User: The target is deoxyuridine 5'-triphosphate nucleotidohydrolase from Weeksellaceae: MKVKVINISKHALPEYKTALSAGMDLTANIDAPIELKPLERRLIPTGLSIELPAGYEAQVRPRSGMALKYGLTCLNSPGTIDADYRGEIGVILANVSNEAVTINDGERIAQLVIAKHETVEWEESNALNETERGAGGFGSTGKQ

The starting antibody Fv, numbered sequentially along each chain, is: VH: QVQLLESGAVLARPGTSVKISCKASGFTFKGYAMHWVKQRPGQGLEWIGGNDAYYGYTMYDPKFQGRVTITADTSTSTVFMELSSLRSEDTAVYYCAREERFYFDYWGQGTLVTVSS VL: DIQMTQSPSSLSASVGDRVTITCKASQDIKNGVSWYQQKPEKAPKSLIYYASNLADGVPSRFSGSGSGTDYTLTISSLQPEDFATYYCLQRGSNPATFGGGTKVEIK

Predicted starting complex, target first:
């Protein structure tokens, strides 16, 4: 699917690394390095704005390498970007480690996943259907 | 219809504070950043700062930081700017503007703040 | 901070003239420039965003071009309602900065 994007950053657009990748790396677009002390959080700009079609969201998720090596996560993971949002995509990066971490311009600080979603209309009810899981008591899978 | 309605003109004394407002309508307030722009009489436009209601984040031009506080009330779709320790050079029209895709697509009518001794 | 040097500061022109206004950024802003028109005692109005995209409802005689550090607003055939002051704005870096403005006057 095509998604319109405006890139005012110093960096190239995010890319899928392989044909089967679910996400693309987001890069920091900052004028100077940012130090994140232990337990500190910061909104990191990306210089990107996108136009998602109706029925789709974008999710900002931690990168596994940054999480494992540096203890960096996206504090609001997954950060939801609604289809009517036209502002700058930001990354709320948090340091959950015991050591300060420096974020440099152009570093890959998060991943972006484009996903289809549903919306619901609630139907209020006084009963729900039983299932084998729910009907069978403690942890059993009941038999018909 | 997108509309940005600013509060009325203010006459203030040097050393005091002023708080002005910008009420938004016709769009989902939390989806946009709102900015304040200063224009002194006969002068150009100067960015002060803004509030991104989506992230709850406020940004400032460093030369105003410490004297300006920008806040937002999402329940009333209103962005505020408070300017303290007023000086004569703070006499200006103050515009609010909505940001979409890194440009200011809609502007308020402007609020004149006059600082006189 | 990115400096936006806008030129000329003023110009005189006649209805029907082609008008060109330039902004030079102190560093590459990657098309993160927008253009605004302001008439006396009125709020600015957006004309161009992302260097070359026409804002909604703006007449096609307005166009934007440029890349890198050098950007241009062009009015292909000046109309009576186009006598105003024009500003560029960069959003490539915070703080956002405006050019000094160009006053377009009747010759």
């Amino acid at each position: 699917m095509k998604v319109k994007v405006i890139n005012i950053s110093k960096h190239a657009l995010p890319e899928y690394k392989t044909a089967l990748s679910a996400g693309m790396d987001l890069t920091a677009n900052i004028d100077a390095p940012i130090e994140l002390k232990p337990l500190e959080r910061r909104l990191i700009p990306t210089g990107l704005s996108i136009e998602l079609p109706a029925g789709y969201e974008a999710q900002v998720r931690p990168r596994s390498g940054m999480a494992l090596k540096y203890g960096l996560t996206c504090l609001n993971s997954p950060g939801t970007i609604d289809a009517d949002y036209r502002g700058e995509i930001g990354v709320i990066l948090a340091n959950v480690s015991n050591e300060a971490v420096t974020i440099n311009d152009g570093e890959r600080i998060a991943q972006l996943v484009i996903a289809k979603h549903e919306t619901v209309e609630w139907e209020e009810s006084n009963a729900l259907n039983e299932t084998e899981r729910g009907a069978g008591g403690f942890g059993s899978t009941g038999k018909q | 219809q997108v509309q940005l309605l600013e509060s009325g003109a203010v006459l203030a004394r040097p050393g005091t504070s002023v708080k002005i407002s910008c009420k938004a309508s016709g769009f989902t307030f939390k989806g946009y950043a709102m900015h304040w722009v200063k224009q002194r009489p006969g002068q150009g436009l100067e960015w002060i700062g803004g509030n991104d209601a989506y992230y709850g984040y406020t940004m400032y031009d460093p030369k105003f930081q410490g004297r300006v506080t920008i806040t937002a009330d999402t329940s009333t779709s209103t962005v505020f700017m408070e300017l303290s320790s007023l000086r004569s050079e703070d006499t200006a029209v103050y515009y609010c503007a909505r940001e979409e895709r890194f440009y200011f697509d809609y502007w308020g009518q402007g609020t004149l703040v006059t600082v006189s001794s | 901070d990115i400096q936006m040097t806008q030129s000329p500061s003023s110009l005189s022109a006649s209805v029907g003239d082609r008008v060109t206004i330039t902004c030079k950024a102190s560093q590459d802003i990657k098309n993160g420039v927008s253009w605004y028109q302001q008439k006396p005692e009125k709020a600015p109005k957006s004309l161009i965003y992302y260097a070359s995209n026409l804002a909604d409802g703006v007449p096609s005689r307005f166009s934007g071009s440029g890349s890198g550090t050098d950007y241009t607003l062009t009015i292909s055939s000046l109309q009576p309602e186009d006598f105003a002051t024009y500003y560029c704005l960069q959003r490539g870096s915070n703080p956002a900065t405006f050019g000094g403005g160009t006053k377009v006057e009747i010759k």

Expert: All structures and binding changes here are computed predictions, unconfirmed by measurement.

User: Determine whether predicted binding rises after light-chain p.Ser93Asp.

Expert: No, it is predicted to fall. In CDR-L3, Ser93 hydrogen-bonds to target Asp31. Aspartate instead puts a negative charge beside that acidic residue, probably trading the bond for repulsion. Serine stays.

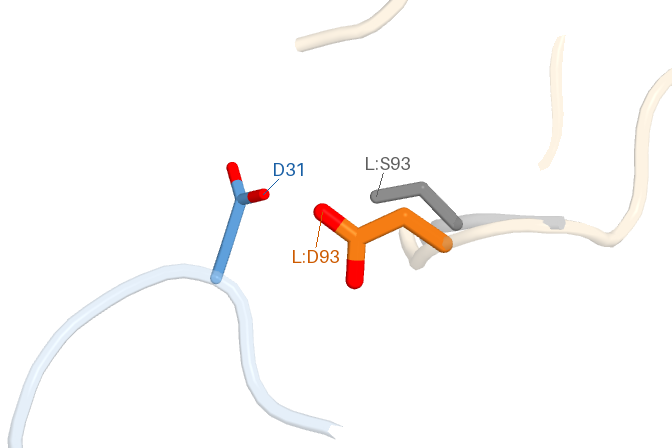
Light-chain p.Ser93Asp beside target Asp31, with the old side chain gray, the new one orange and the target blue. Here and below, any dashes link polar atoms that lie close in one sampled model; a bond that most other predictions lack is treated as absent in the text.

User: Give a verdict on light-chain p.Gly92Thr: tighter, looser, or the same binding?

Expert: About the same, by prediction. Gly92 in CDR-L3 only grazes target Ile8 and Asn29, whereas the larger threonine rests against Ile8. The added contact brings no clear benefit, so glycine stays.

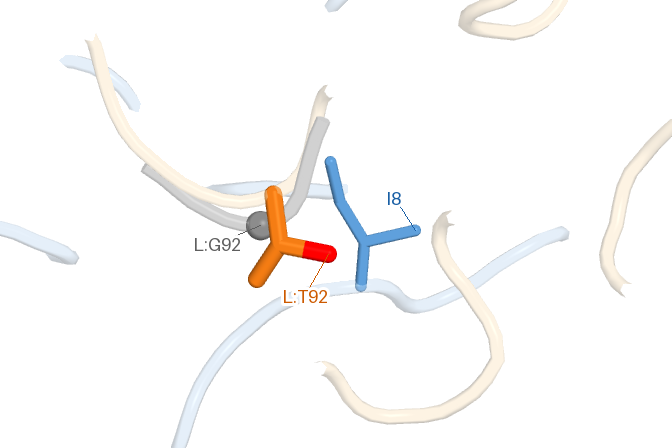
Light-chain p.Gly92Thr beside target Ile8.

User: Could light-chain p.Tyr49Ile cost the binder some of its grip?

Expert: No, the modelled grip stays much as before. This framework tyrosine lies against target Ile6, while isoleucine makes no lasting contact. Light-chain Tyr50 also loses its contact with target Ile8 and its hydrogen bond to the Asn7 backbone. New heavy-chain contacts may compensate: Gly31 and Tyr32 engage target Arg86, and Tyr55 meets target Tyr85. The starting design remains the best design so far.

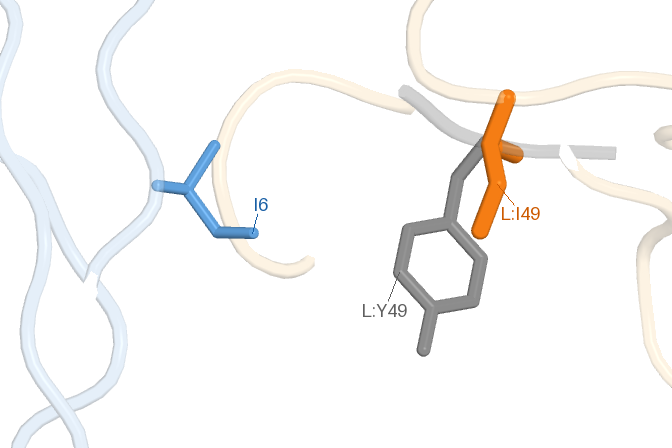
Light-chain p.Tyr49Ile with target Ile6.

User: Does predicted binding rise after heavy-chain p.Arg101Met?

Expert: Yes, it is predicted to rise. At this CDR-H3 position, both residues lie against target Ile6 and Arg86 and form a backbone-to-backbone hydrogen bond with Arg86, so the contacts alone don't explain the gain. Plausibly, methionine suits the nonpolar Ile6 while removing a positive charge next to Arg86. The substitution is carried forward.

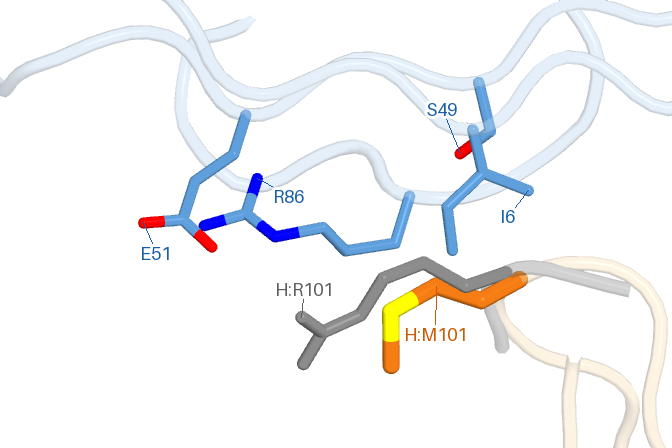
Heavy-chain p.Arg101Met among target Ile6, Ser49, Glu51 and Arg86.

User: What is the verdict on heavy-chain p.Tyr55Gly: tighter, looser, or the same?

Expert: Looser in the prediction than the best design so far. Tyr55 in CDR-H2 covers target Leu43, Gly90 and Ile92 and hydrogen-bonds to the Gly90 backbone. Glycine, lacking a side chain, keeps none of this, and heavy-chain Tyr54 loses its hydrogen bond to the backbone of target Thr80. Heavy-chain Asp52 now touches target Leu43, apparently too little to replace the ring. Tyr55 stays.

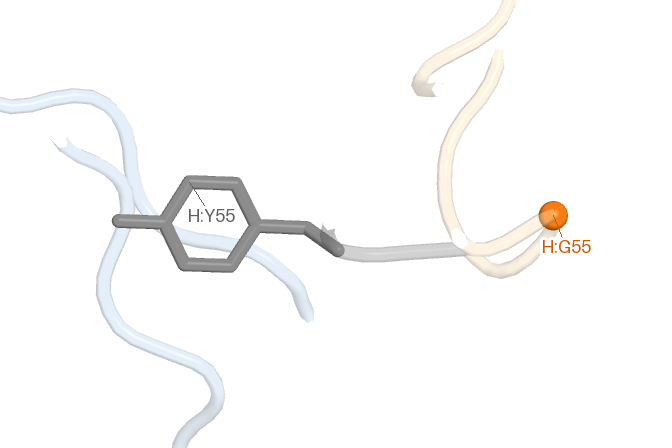
Heavy-chain p.Tyr55Gly, with the old binder laid onto the new pose and no target residue near enough to draw.

User: Could heavy-chain p.Tyr55Arg weaken the hold on the target?

Expert: Yes, the predicted hold weakens greatly. The mutant cannot be placed reliably on the target, so its contacts are unknown. A flexible, charged side chain is probably a poor replacement for a ring lying on the nonpolar target residues Leu43 and Ile92. The substitution is dropped.

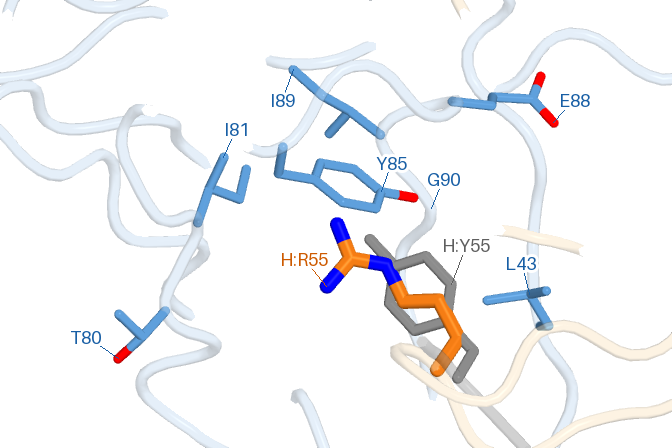
Heavy-chain p.Tyr55Arg with target Leu43, Thr80, Ile81, Tyr85, Glu88, Ile89 and Gly90.

User: Determine whether predicted binding rises after heavy-chain p.Phe102Leu together with light-chain p.Lys30Glu.

Expert: No, it is predicted to fall sharply. Phe102 in CDR-H3 nestles among target Ile6, Ile8, Gly47, Leu48, Ser49 and Glu88, while Lys30 in CDR-L1 touches target Ile8 and Ser9. The mutant has no trustworthy bound arrangement. Leucine may fill the ring's space poorly, and glutamate reverses a charge, but their effects cannot be separated. Neither is kept.

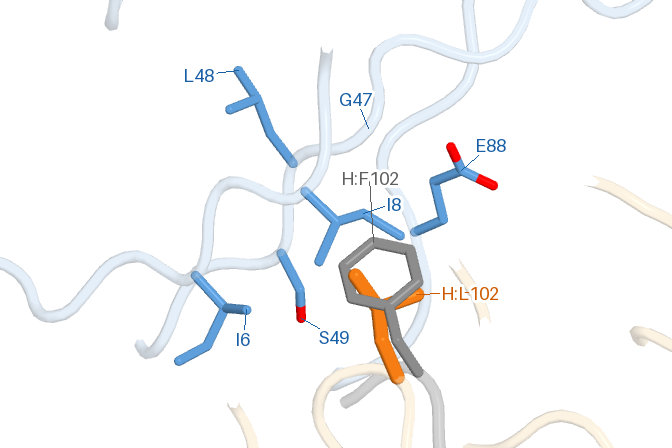
Heavy-chain p.Phe102Leu among target Ile6, Ile8, Gly47, Leu48, Ser49 and Glu88.

User: Give a verdict on heavy-chain p.Tyr57Phe: tighter, looser, or the same?

Expert: About the same, as computed. Either ring at this CDR-H2 position leans on target Leu43, suggesting that the hydroxyl contributes little. Tyrosine stays.

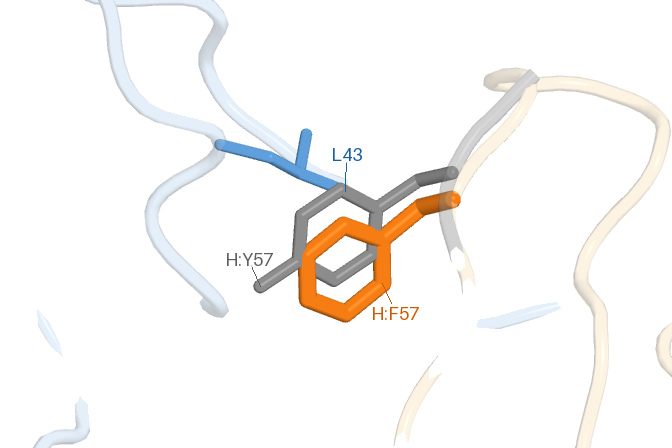
Heavy-chain p.Tyr57Phe beside target Leu43.

User: Could light-chain p.Lys30Arg cost the binder some grip?

Expert: No, the predicted grip tightens. Arginine keeps lysine's positive charge and its contacts with target Ile8 and Ser9, while also reaching Lys10 and hydrogen-bonding to the Ile8 backbone. Its broad guanidinium group offers more hydrogen-bond donors, which probably suits the backbone of this target loop. It joins heavy-chain Met101 in the best design so far.

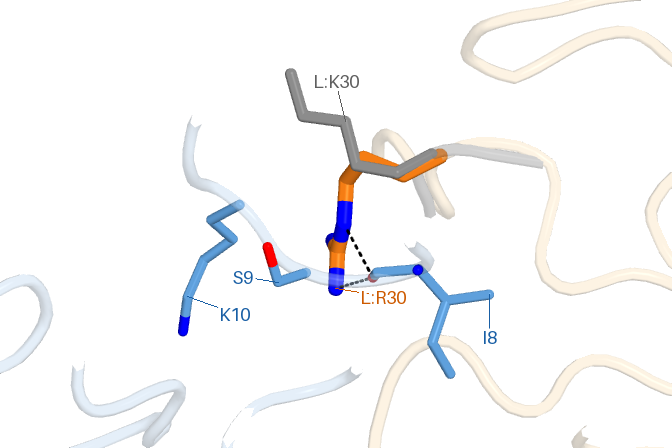
Light-chain p.Lys30Arg beside target Ile8, Ser9 and Lys10.

User: Does predicted binding rise after heavy-chain p.Tyr55Ile and p.Phe102Asn together?

Expert: No, predicted binding falls steeply, and no dependable model of the complex emerges. The mutant gives up both the ring on target Leu43 and Ile92 and the ring on target Ile6 and Ile8. Isoleucine has no hydroxyl, and asparagine is small and polar, so either could be responsible. Both are discarded.

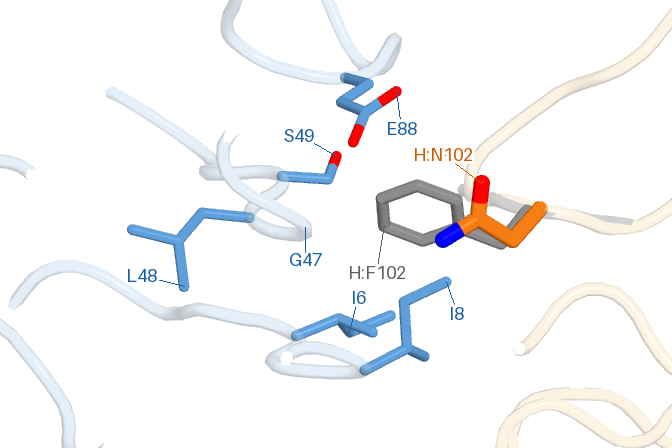
Heavy-chain p.Phe102Asn, laid onto the earlier design's pose, with target Ile6, Ile8, Gly47, Leu48, Ser49 and Glu88.

User: And heavy-chain p.Tyr54His: tighter, looser, or the same?

Expert: Tighter, the prediction says. Histidine keeps this CDR-H2 position's contact with target Tyr85 but loses the hydrogen bond to the Thr80 backbone. Meanwhile, in CDR-H1, heavy-chain Thr28 gains packing and a hydrogen bond with target Asp84, and heavy-chain Gly31 forms a backbone-to-backbone hydrogen bond with target Arg86. The smaller ring may let the neighbouring loop settle closer. His54 is carried forward.

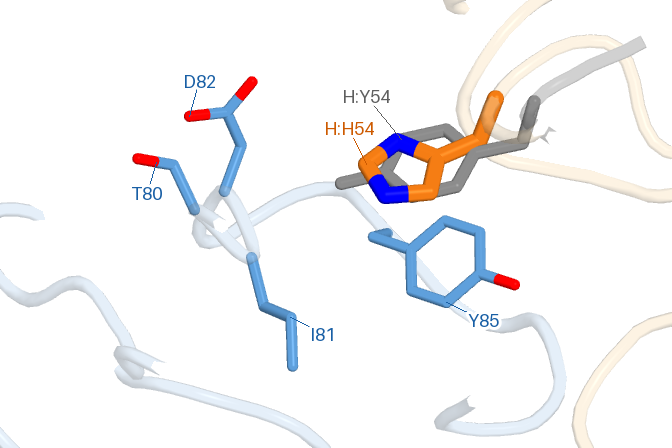
Heavy-chain p.Tyr54His with target Thr80, Ile81, Asp82 and Tyr85.

User: Could heavy-chain p.Tyr55His with light-chain p.Gly92Ala loosen the grip?

Expert: Yes, the modelled grip loosens. Heavy-chain His55 still touches target Leu43 but loses Gly90 and Ile92, along with the backbone hydrogen bond. Light-chain Ala92 merely brushes target Ile8 and Asn29, much as glycine brushes Ile8. The contacts just gained by heavy-chain Thr28 and Gly31 disappear, although light-chain Tyr49 picks up target Ile6. Losing Tyr55 seems the likelier cause, but this pair cannot establish that. Neither substitution is kept.

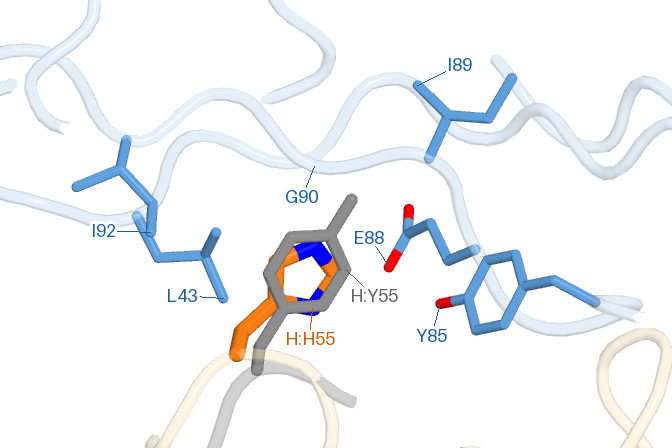
Heavy-chain p.Tyr55His with target Leu43, Tyr85, Glu88, Ile89, Gly90 and Ile92.

User: Determine whether predicted binding rises after light-chain p.Arg30Lys.

Expert: No, it is expected to fall. Lysine touches target Ile8 and Lys10 but gives up Ser9 and the hydrogen bond to the Ile8 backbone. Heavy-chain Met101 also loses its packing against target Arg86. The reversal suggests that arginine's shape and hydrogen bonding matter beyond its charge. Arg30 stays.

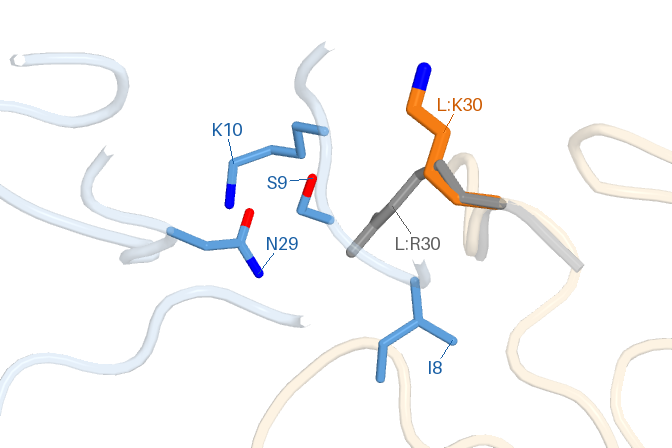
Light-chain p.Arg30Lys with target Ile8, Ser9, Lys10 and Asn29.

User: Give a verdict on heavy-chain p.Glu100Asn with light-chain p.Gly32Ala: tighter, looser, or the same?

Expert: Tighter, by prediction. In CDR-H3, Asn100 rests against target Arg86 as glutamate does, so that contact explains little. In CDR-L1, Ala32 sits against target Ile8, which glycine only skims. Heavy-chain Met101 loses contact with target Glu51, and light-chain Arg30 loses its packing against target Ile8. A methyl group on the nonpolar Ile8 could help, but neither substitution can be credited alone. Both are kept.

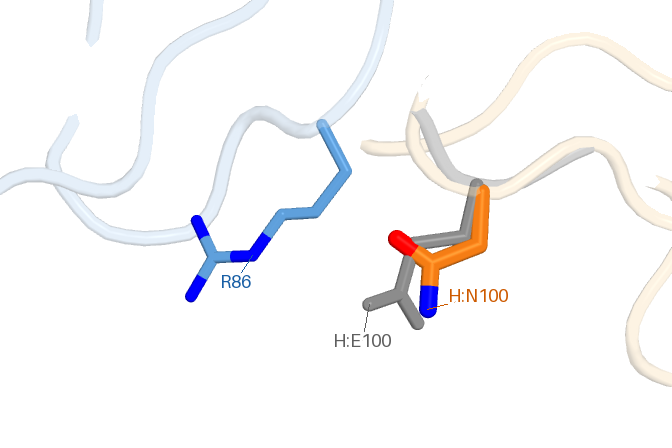
Heavy-chain p.Glu100Asn beside target Arg86.

User: Which design is best overall?

Expert: It carries heavy-chain p.Tyr54His, p.Glu100Asn and p.Arg101Met, plus light-chain p.Lys30Arg and p.Gly32Ala. It is predicted to bind far better than the starting design, with a confidently modelled interface.

Its sequence is: VH: QVQLLESGAVLARPGTSVKISCKASGFTFKGYAMHWVKQRPGQGLEWIGGNDAHYGYTMYDPKFQGRVTITADTSTSTVFMELSSLRSEDTAVYYCARENMFYFDYWGQGTLVTVSS VL: DIQMTQSPSSLSASVGDRVTITCKASQDIRNAVSWYQQKPEKAPKSLIYYASNLADGVPSRFSGSGSGTDYTLTISSLQPEDFATYYCLQRGSNPATFGGGTKVEIK

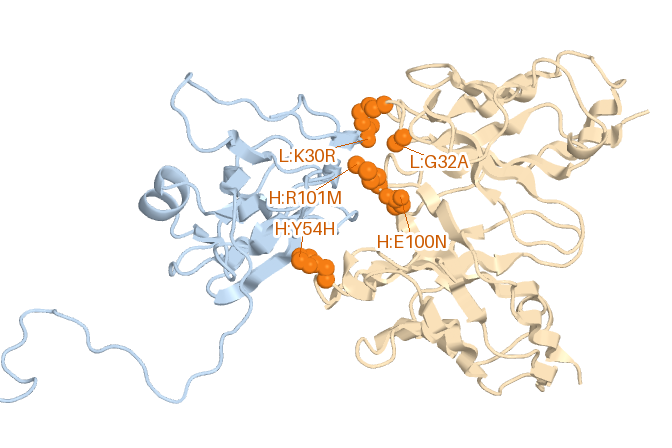
The final complex, with the target pale blue, the binder pale orange and the side chains that differ from the start as orange spheres.

User: What does this target want from a binder?

Expert: The predictions favor aromatic rings on the target's nonpolar strand surfaces: heavy-chain Tyr55 on Leu43 and Ile92, with a hydrogen bond to the Gly90 backbone, and heavy-chain Phe102 around Ile6, Ile8 and Gly47 to Ser49. Next to it, heavy-chain position 101 does better with uncharged methionine than with arginine. The target loop from Asp84 to Arg86 is met by CDR-H1 hydrogen bonds and the compact ring of heavy-chain His54.

On the light chain, they favor Arg30 bonding to the target backbone at Ile8 and Ser9, and a neutral hydrogen-bond donor, Ser93, facing target Asp31. Light-chain Ala32 and heavy-chain Asn100 help as a pair. The single substitutions at light-chain 49 and 92 and heavy-chain 57 make little difference.

The predictions argue against placing an acid beside target Asp31, returning to lysine at light-chain 30, or replacing heavy-chain Tyr55. Heavy-chain Phe102 also looks worth preserving, though that evidence comes only from double mutants.